# Reshaping a minibinder against the repressor KstR

The target was the HTH-type transcriptional repressor KstR from Eubacteriales: MSRIIDNPRELILSKSKEILYNEGYSALNMRNVAKACQIALGTIYNYFPTKKELVMEMMIDYWKKYFLILDSIKHSDGDLYYKLEKIFNELSNFIKTFKEVWLKPELCDTSEFIQSGLEKQYLYMSELIRIIENILSSDTYYTNSELNKRLSSNEIASFIVVNFISMIQMPFFKYESFEKLLKAFLK

The starting design was a 64-residue minibinder: MTIKEMIELLKKDPSSLPRVMLELFIILLDGGDDDDVDDEDIKEAIRVASDNVPPNFFIIIAKS

In silico complex, binder last:
Amino acid sequence: MSRIIDNPRELILSKSKEILYNEGYSALNMRNVAKACQIALGTIYNYFPTKKELVMEMMIDYWKKYFLILDSIKHSDGDLYYKLEKIFNELSNFIKTFKEVWLKPELCDTSEFIQSGLEKQYLYMSELIRIIENILSSDTYYTNSELNKRLSSNEIASFIVVNFISMIQMPFFKYESFEKLLKAFLK
Amino acid sequence: MTIKEMIELLKKDPSSLPRVMLELFIILLDGGDDDDVDDEDIKEAIRVASDNVPPNFFIIIAKS
């Protein structure tokens, strides 16, 4: 029995992600997506006129879902150090998946894709800094610290984010070591 | 190295970011006991470091 799909756009994105992750980019085509969604091919084109637009929207959705996870961590019951470690682990997984799945020649166009990627990186870094800033500002030990008298929460959050990105580039540097330094730093 | 030297190094060679972050961490943990440590230089170093993070995963295009 045919039924009305409550959110066809979200279904299409979800099924397209499954195809991309499990079968690779060459298996991602509009007919395969339509089959996986059990909807007409024409309906796919109503939401995503081209494969390029589908892929770009899948990438935007990938970033959006990452920040939904971070927002959930921000609102969780854990302390500051629990939240920072969870955010770092999610960032590490996000970057690994992005490099393995999304950085393919077939997905990139020339200057427009590169310029869009630079703009999105700066936007998402700013959002990550803002999330960590909010976590810091909600912690009583941090807000009473001598460090917060010298540097703003934004500056300290920026420092933490840059360290996260640096640690991802340095496979010998362990999060445990960073956390010990951070605890000394925020005391 | 001084914080001003760290800022110049970051501008010339962004690959220095991990080293500079460690050096800055050490200065901040020491509480700025050196009379030449200026909080405004610390703030500028953080800003420059943030601006010069390499976008390794957005711009990498696989070789043809």
């Amino acid at each position: 029995m045919s039924r009305i799909i409550d959110n066809p756009r979200e279904l299409i994105l979800s099924k397209s992600k499954e195809i991309l992750y499990n079968e690779g980019y060459s298996a991602l085509n509009m007919r395969n997506v339509a089959k996986a969604c059990q909807i007409a091919l024409g309906t796919i084109y109503n939401y995503f006129p081209t494969k390029k637009e589908l892929v770009m929207e899948m990438m935007i959705d990938y970033w959006k879902k990452y920040f939904l996870i971070l927002d959930s961590i921000k609102h969780s019951d854990g302390d500051l150090y629990y939240k920072l470690e969870k955010i770092f682990n999610e960032l590490s997984n996000f970057i690994k998946t992005f490099k393995e799945v999304w950085l393919k020649p077939e997905l990139c166009d020339t200057s427009e894709f590169i310029q869009s990627g630079l703009e999105k990186q700066y936007l998402y870094m700013s959002e990550l800094i803002r999330i960590i800033e909010n976590i810091l500002s909600s912690d009583t030990y941090y807000t009473n610290s001598e460090l917060n008298k010298r540097l703003s929460s934004n500056e300290i959050a920026s420092f933490i984010v840059v360290n996260f990105i640096s640690m991802i580039q340095m496979p010998f540097f362990k999060y445990e070591s960073f956390e010990k330094l951070l605890k000394a730093f925020l005391k | 190295m001084t914080i001003k030297e760290m800022i110049e190094l970051l501008k010339k060679d962004p690959s220095s970011l991990p080293r500079v972050m460690l050096e800055l961490f050490i200065i901040l943990l020491d509480g700025g006991d050196d009379d030449d440590v200026d909080d405004e230089d610390i703030k500028e170093a953080i800003r420059v470091a943030s601006d010069n993070v390499p976008p390794n995963f957005f711009i990498i295009i696989a070789k043809s």

The site was a mostly helical, largely hydrophobic surface. The binder's second helix lay against target residues including Phe159, Val162, Met170, Leu181 and Phe185, while its third ran from the target's Arg150 past Met125 to Trp63 and Phe98.

All structures and outcomes were computed, not measured in the lab. Each round was built on, and compared with, the best design so far.

## Round 1: p.Val48Ile, p.Pro54Lys and p.Pro55Asn

Together, p.Val48Ile, p.Pro54Lys and p.Pro55Asn strongly favored predicted binding, and all were carried forward. Both prolines, in the binder's third helix, had only grazed the target. Lys54 now lay against the target's Tyr122 and Met125, while Asn55 met Tyr122 and hydrogen-bonded through its backbone to Gln121. Position 48 made no lasting contact either way.

Proline lacks an amide hydrogen and restricts the backbone, so removing the pair may have let the helix settle. Consistent with this, the binder's Ala49, Phe57 and Ile61 gained contacts, although no single swap could be credited.

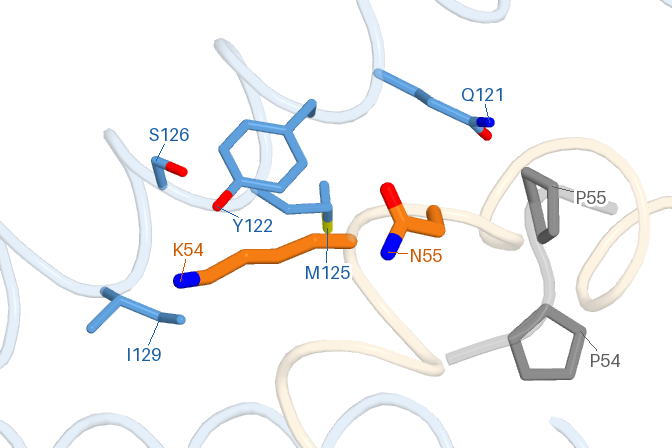
The p.Pro54Lys and p.Pro55Asn swaps near the target's Gln121, Tyr122 and Met125, with the old binder overlaid on the new pose (old side chains gray, new orange, target blue). Dashes in these pictures mark polar contacts in a single prediction; the text counts only contacts that most of the models share.

## Round 2: p.Asp33Gly

For p.Asp33Gly, the computed verdict was neutral, and the swap was not kept. Neither residue at this binder loop position touched the target steadily, which probably explains why losing the charge mattered little.

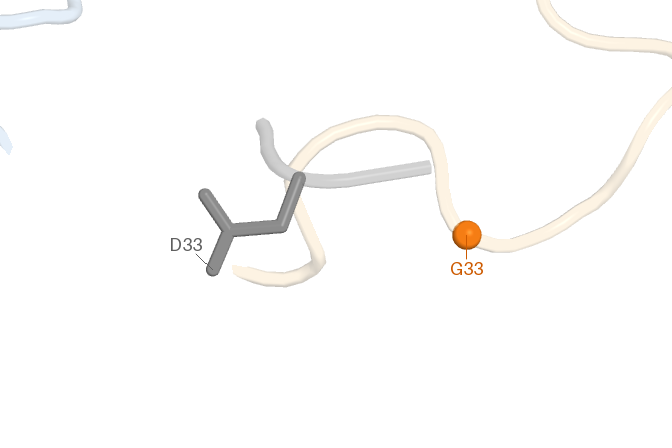
The p.Asp33Gly swap, with the old binder overlaid on the new pose and no target residue close enough to draw.

## Round 3: p.Val37Glu, p.Ile46Phe and p.Lys54Ile

The mutant carrying p.Val37Glu, p.Ile46Phe and p.Lys54Ile looked like a large step backward in the prediction and was discarded. It could not be placed reliably on the target. Previously, the binder's Ile46 had rested on the target's Glu155, Ser158 and Phe159, and Lys54 on Tyr122 and Met125; loop residue Val37 had no steady partner. A ring at 46 may have been too bulky, but the cause remained unresolved.

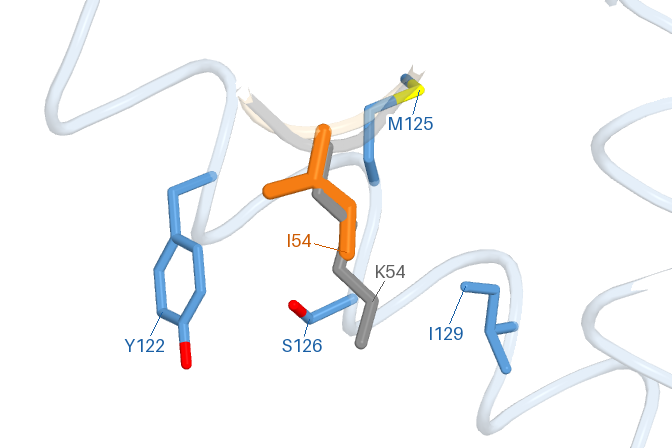
The p.Lys54Ile swap beside the target's Tyr122, Met125, Ser126 and Ile129.

## Round 4: p.Lys43Arg

Introduced into the best design so far, p.Lys43Arg did not appreciably alter predicted binding and was set aside. In the third helix, Lys43 had leaned on the target's Leu151 and Glu155. Arginine gave up Leu151 but formed a salt bridge with Glu155 and a hydrogen bond to the backbone of Arg150. Such polar bonds compete with water, which may explain the lack of gain.

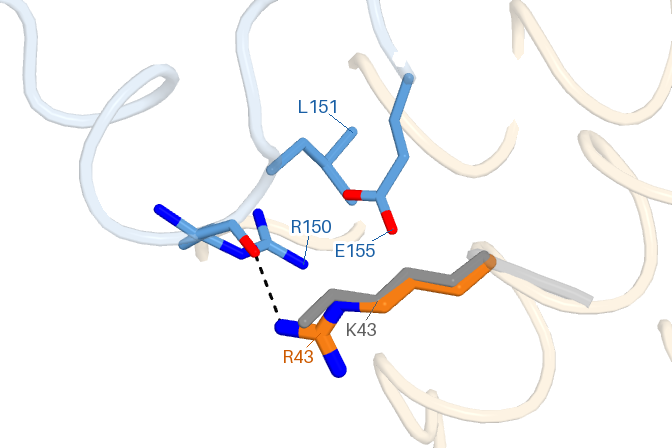
The p.Lys43Arg swap beside the target's Arg150, Leu151 and Glu155.

## Round 5: p.Leu29Ala and p.Lys43Arg

Pairing p.Leu29Ala with p.Lys43Arg was predicted to strengthen binding, and both were kept. Arg43 repeated the contacts it had made alone, which pointed to position 29 in the second helix. There, leucine had touched the target's Ala184 and Phe185, whereas alanine met Leu181, as the binder's Ile26 now did too. The shorter side chain plausibly let the helix sit closer.

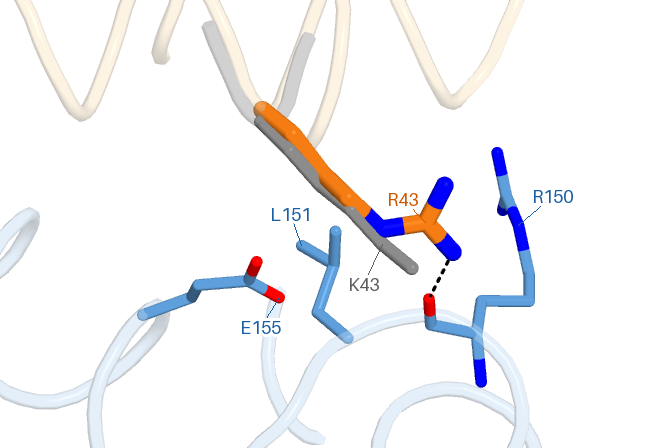
The p.Lys43Arg swap with the target's Arg150, Leu151 and Glu155.

## Round 6: p.Phe25Tyr

Within the second helix, p.Phe25Tyr disfavored predicted binding and was dropped. Phe25 had filled a hydrophobic pocket formed by the target's Phe159, Phe178, Leu181, Leu182 and Phe185. Tyrosine reached Phe173 and hydrogen-bonded to the backbone of Ser177, but lost Phe159, Leu182 and Phe185. The binder's Pro18, Leu22 and Ile26 also lost contacts, suggesting that accommodating the hydroxyl disturbed the helix.

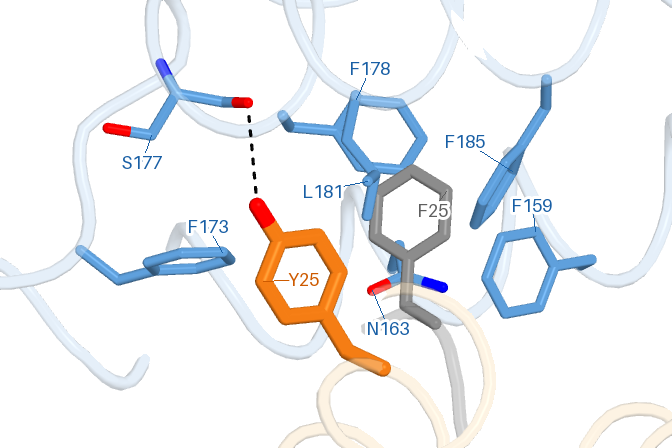
The p.Phe25Tyr swap among the target's Phe159, Phe173, Ser177, Phe178, Leu181 and Phe185.

## Round 7: p.Leu22Met, p.Ala29Asp and p.Asn55Phe

For p.Leu22Met, p.Ala29Asp and p.Asn55Phe together, the computed verdict was strongly unfavorable, and none was kept. Met22 lost leucine's contact with the target's Phe173. Asp29 left Leu181 and only brushed Ala184 and Phe185, while Phe55 preserved asparagine's contacts with Gln121 and Tyr122. A carboxylate beside a hydrophobic patch was a plausible liability, though its effect was not isolated.

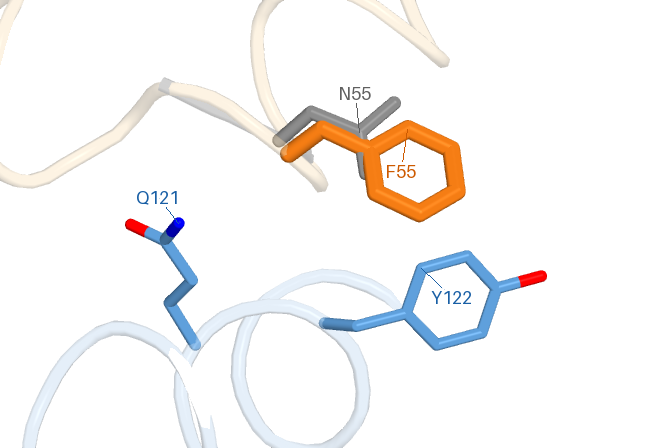
The p.Asn55Phe swap beside the target's Gln121 and Tyr122.

## Round 8: p.Phe25Arg

The p.Phe25Arg mutant looked like a step backward in the prediction, so phenylalanine stayed. Arginine hydrogen-bonded to the target's Asn163 and retained Phe178 and Leu181, but lost Phe159, Leu182 and Phe185. The binder's Ile26 and Ala29 also came away from Leu181. As with tyrosine, a hydrogen bond apparently could not repay placing a polar group in this pocket.

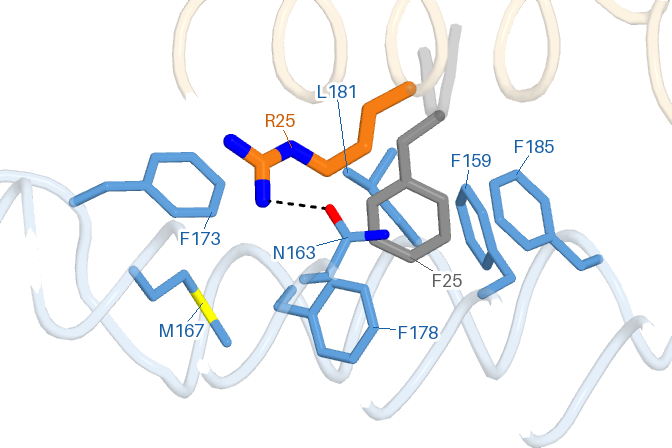
The p.Phe25Arg swap among the target's Phe159, Asn163, Phe178, Leu181 and Phe185.

## Round 9: p.Phe57Met and p.Phe58Met

Placed in the best design so far, p.Phe57Met and p.Phe58Met impaired predicted binding and were discarded. Late in the third helix, Phe57 had spanned the target's Trp63, Ile95, Gln121, Met125 and Ile165; methionine's packing shrank to Trp63 and Met125. Met58 retained Phe98, Gly117 and Gln121, and both positions kept their backbone bonds to Gln121. Rigid rings probably filled this region better than flexible chains, although the swaps were not separated.

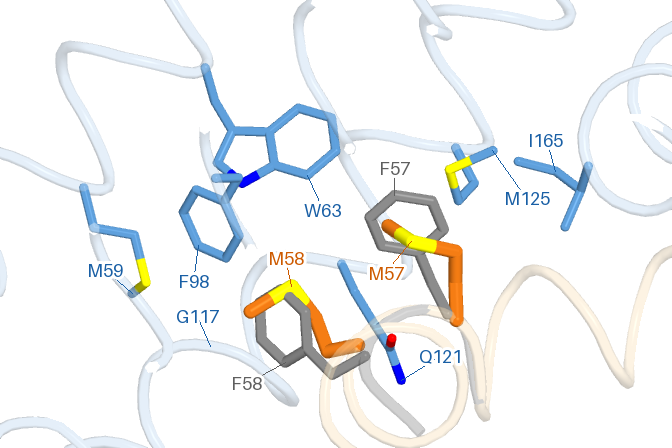
The p.Phe57Met and p.Phe58Met swaps near the target's Trp63, Phe98, Gln121, Met125 and Ile165.

## Round 10: p.Pro18Ala

The p.Pro18Ala swap was expected to weaken binding and was not kept. Early in the second helix, Pro18 had nestled against the target's Ser166, Gln169 and Met170. Alanine no longer reached Gln169, and the binder's Ile26 lost the target's Leu181. Proline is well tolerated in a helix's first turn, and its compact, rigid ring may have helped position this one.

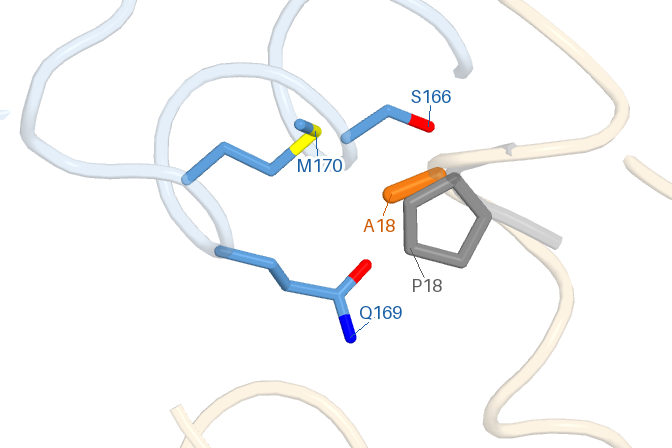
The p.Pro18Ala swap beside the target's Ser166, Gln169 and Met170.

## Round 11: p.Pro18Thr and p.Val53Met

Within the binding region, p.Pro18Thr and p.Val53Met together disfavored predicted binding, and both were dropped. Thr18 hydrogen-bonded to the target's Ser166 but lost Gln169. Met53 added Val161 to valine's partners, Met125, Val162 and Ile165. Meanwhile, the binder's Leu22 and Ala49 lost contacts and Lys54 gained some, suggesting a shifted fit that either swap could have caused.

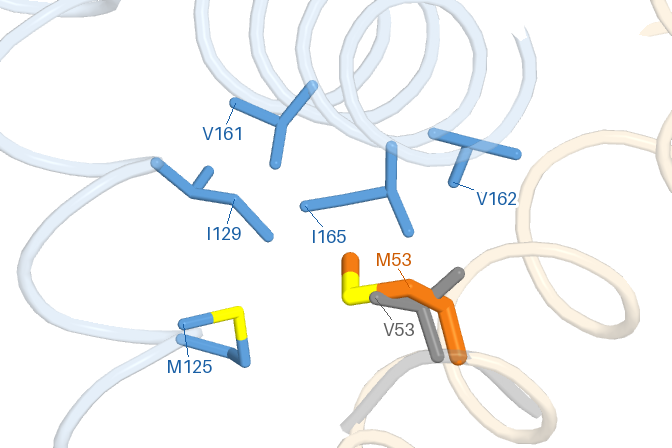
The p.Val53Met swap among the target's Met125, Val161, Val162 and Ile165.

## Round 12: p.Phe25Leu

For p.Phe25Leu, the computed verdict was favorable, and the swap was carried forward. Leucine kept the target's Phe159, Phe178 and Leu181 while giving up Leu182 and Phe185. Farther away, the binder's Phe58 gained contact with the target's Trp63. Unlike tyrosine and arginine, leucine was both smaller and wholly nonpolar, so it may have eased the overall fit without burying a polar group.

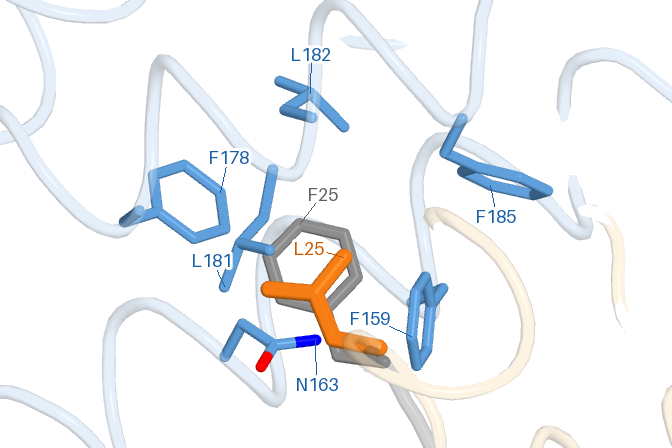
The p.Phe25Leu swap among the target's Phe159, Phe178, Leu181, Leu182 and Phe185.

## Round 13: p.Lys54Phe and p.Ser64Phe

The mutant with p.Lys54Phe and p.Ser64Phe looked like a setback in the prediction and was discarded. Phe54 added the target's Ile129 but lost the backbone-to-backbone hydrogen bond that Lys54 had by then made with Tyr122. Terminal Phe64 kept serine's contacts with Lys99 and Gln169. The binder's Asn55 and Phe58 both lost packing, hinting that added bulk at one or both positions unsettled the third helix.

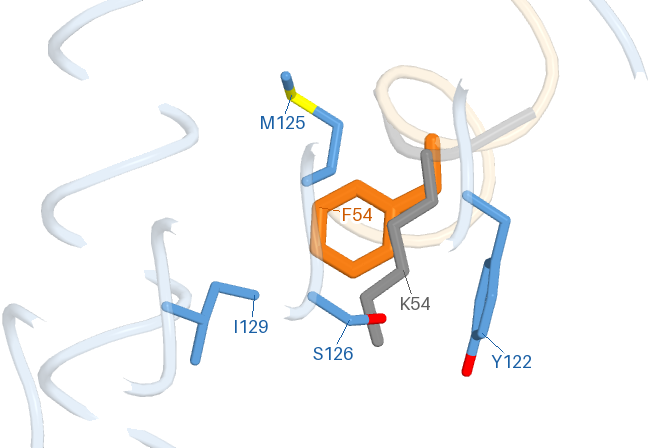
The p.Lys54Phe swap beside the target's Tyr122, Met125, Ser126 and Ile129.

## Round 14: p.Pro18Tyr

Introduced into the best design so far, p.Pro18Tyr impaired predicted binding, so proline stayed. Tyrosine touched the same target residues, Ser166, Gln169 and Met170. Elsewhere, the binder's Leu25 gained the target's Phe185 and Val53 lost Ile165. These contacts did not clearly explain the decline; proline's shape or rigidity may have mattered more than its reach.

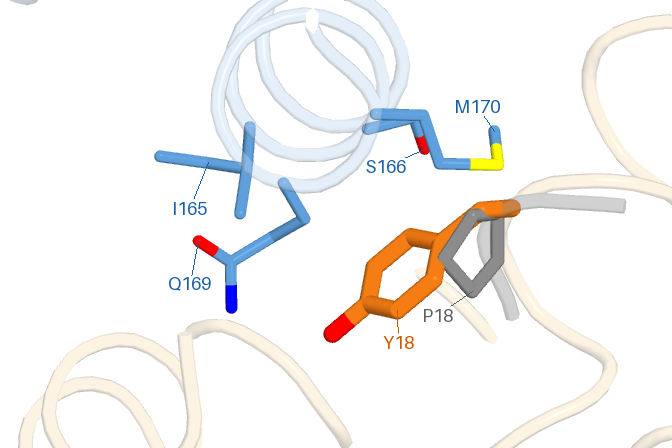
The p.Pro18Tyr swap beside the target's Ile165, Ser166, Gln169 and Met170.

## Round 15: p.Pro18His and p.Met21Tyr

Combining p.Pro18His with p.Met21Tyr was predicted to weaken binding greatly, and neither was kept. His18 retained only the target's Met170. Tyr21 left methionine's hydrophobic partners, Phe159 and Val162, for Asn163, Ser166, Met170 and Phe173. The binder's Leu25, Ala29 and Phe58 also lost contacts, as though the larger, partly polar rings had together displaced the binder.

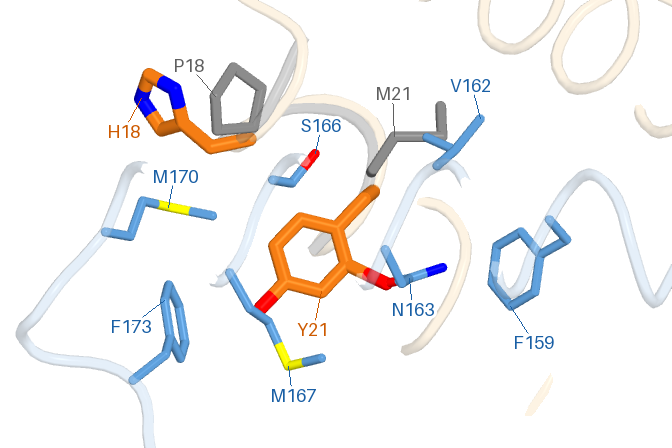
The p.Pro18His and p.Met21Tyr swaps near the target's Phe159, Val162, Ser166, Met170 and Phe173.

## Round 16: p.Asp39Phe

Early in the third helix, p.Asp39Phe had a neutral influence on predicted binding and was not adopted. Aspartate had formed a salt bridge with the target's Arg150, whereas phenylalanine lay against Arg150 and Leu151. The added packing seemingly offset the lost charge pair.

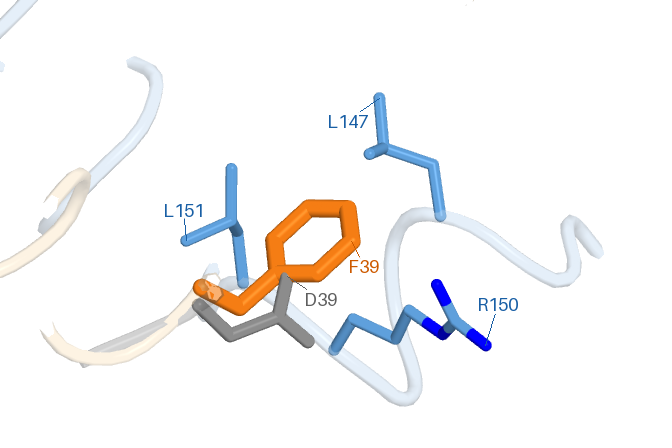
The p.Asp39Phe swap beside the target's Leu147, Arg150 and Leu151.

## The final design and what the target wants

The best design overall came from round 12 and carried p.Phe25Leu, p.Leu29Ala, p.Lys43Arg, p.Val48Ile, p.Pro54Lys and p.Pro55Asn. Its interface was modelled confidently, with predicted binding far better than at the start.

Its sequence was: MTIKEMIELLKKDPSSLPRVMLELLIILADGGDDDDVDDEDIREAIRIASDNVKNNFFIIIAKS

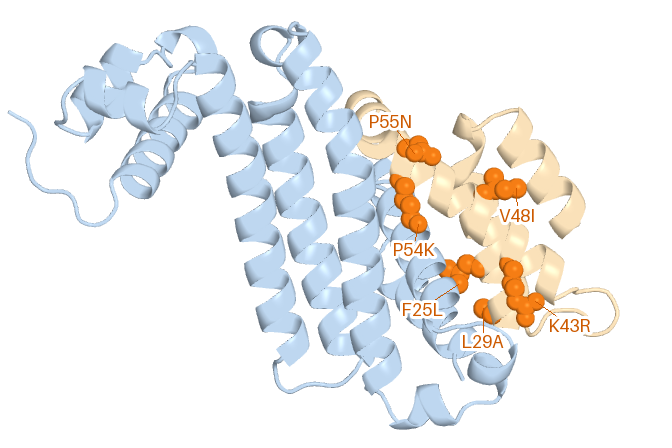
The final complex, with the target pale blue, the binder pale orange and side chains that differ from the start as orange spheres.

On the binder's second helix, the predictions favored modestly sized nonpolar residues: proline at 18 against the target's Met170, leucine at 25 in the pocket of Phe159, Phe178 and Leu181, and alanine at 29 beside Leu181. Met21 and Leu22 completed this face.

On the third helix, they favored designs with aliphatic Ile46 and Val53 against the target's Phe159 and Val162, lysine and asparagine at 54 and 55 with backbones bonded to Tyr122 and Gln121, and aromatic rings at 57 and 58 near Trp63. This evidence came from grouped swaps. Binder positions 33, 39 and 43 tolerated the alternatives tried.

The predictions argued against polar groups at 25, replacing Pro18 and, less certainly, a charge at 29 or prolines at 54 and 55. Overall, they favored a close hydrophobic fit over added bulk or extra side-chain hydrogen bonds.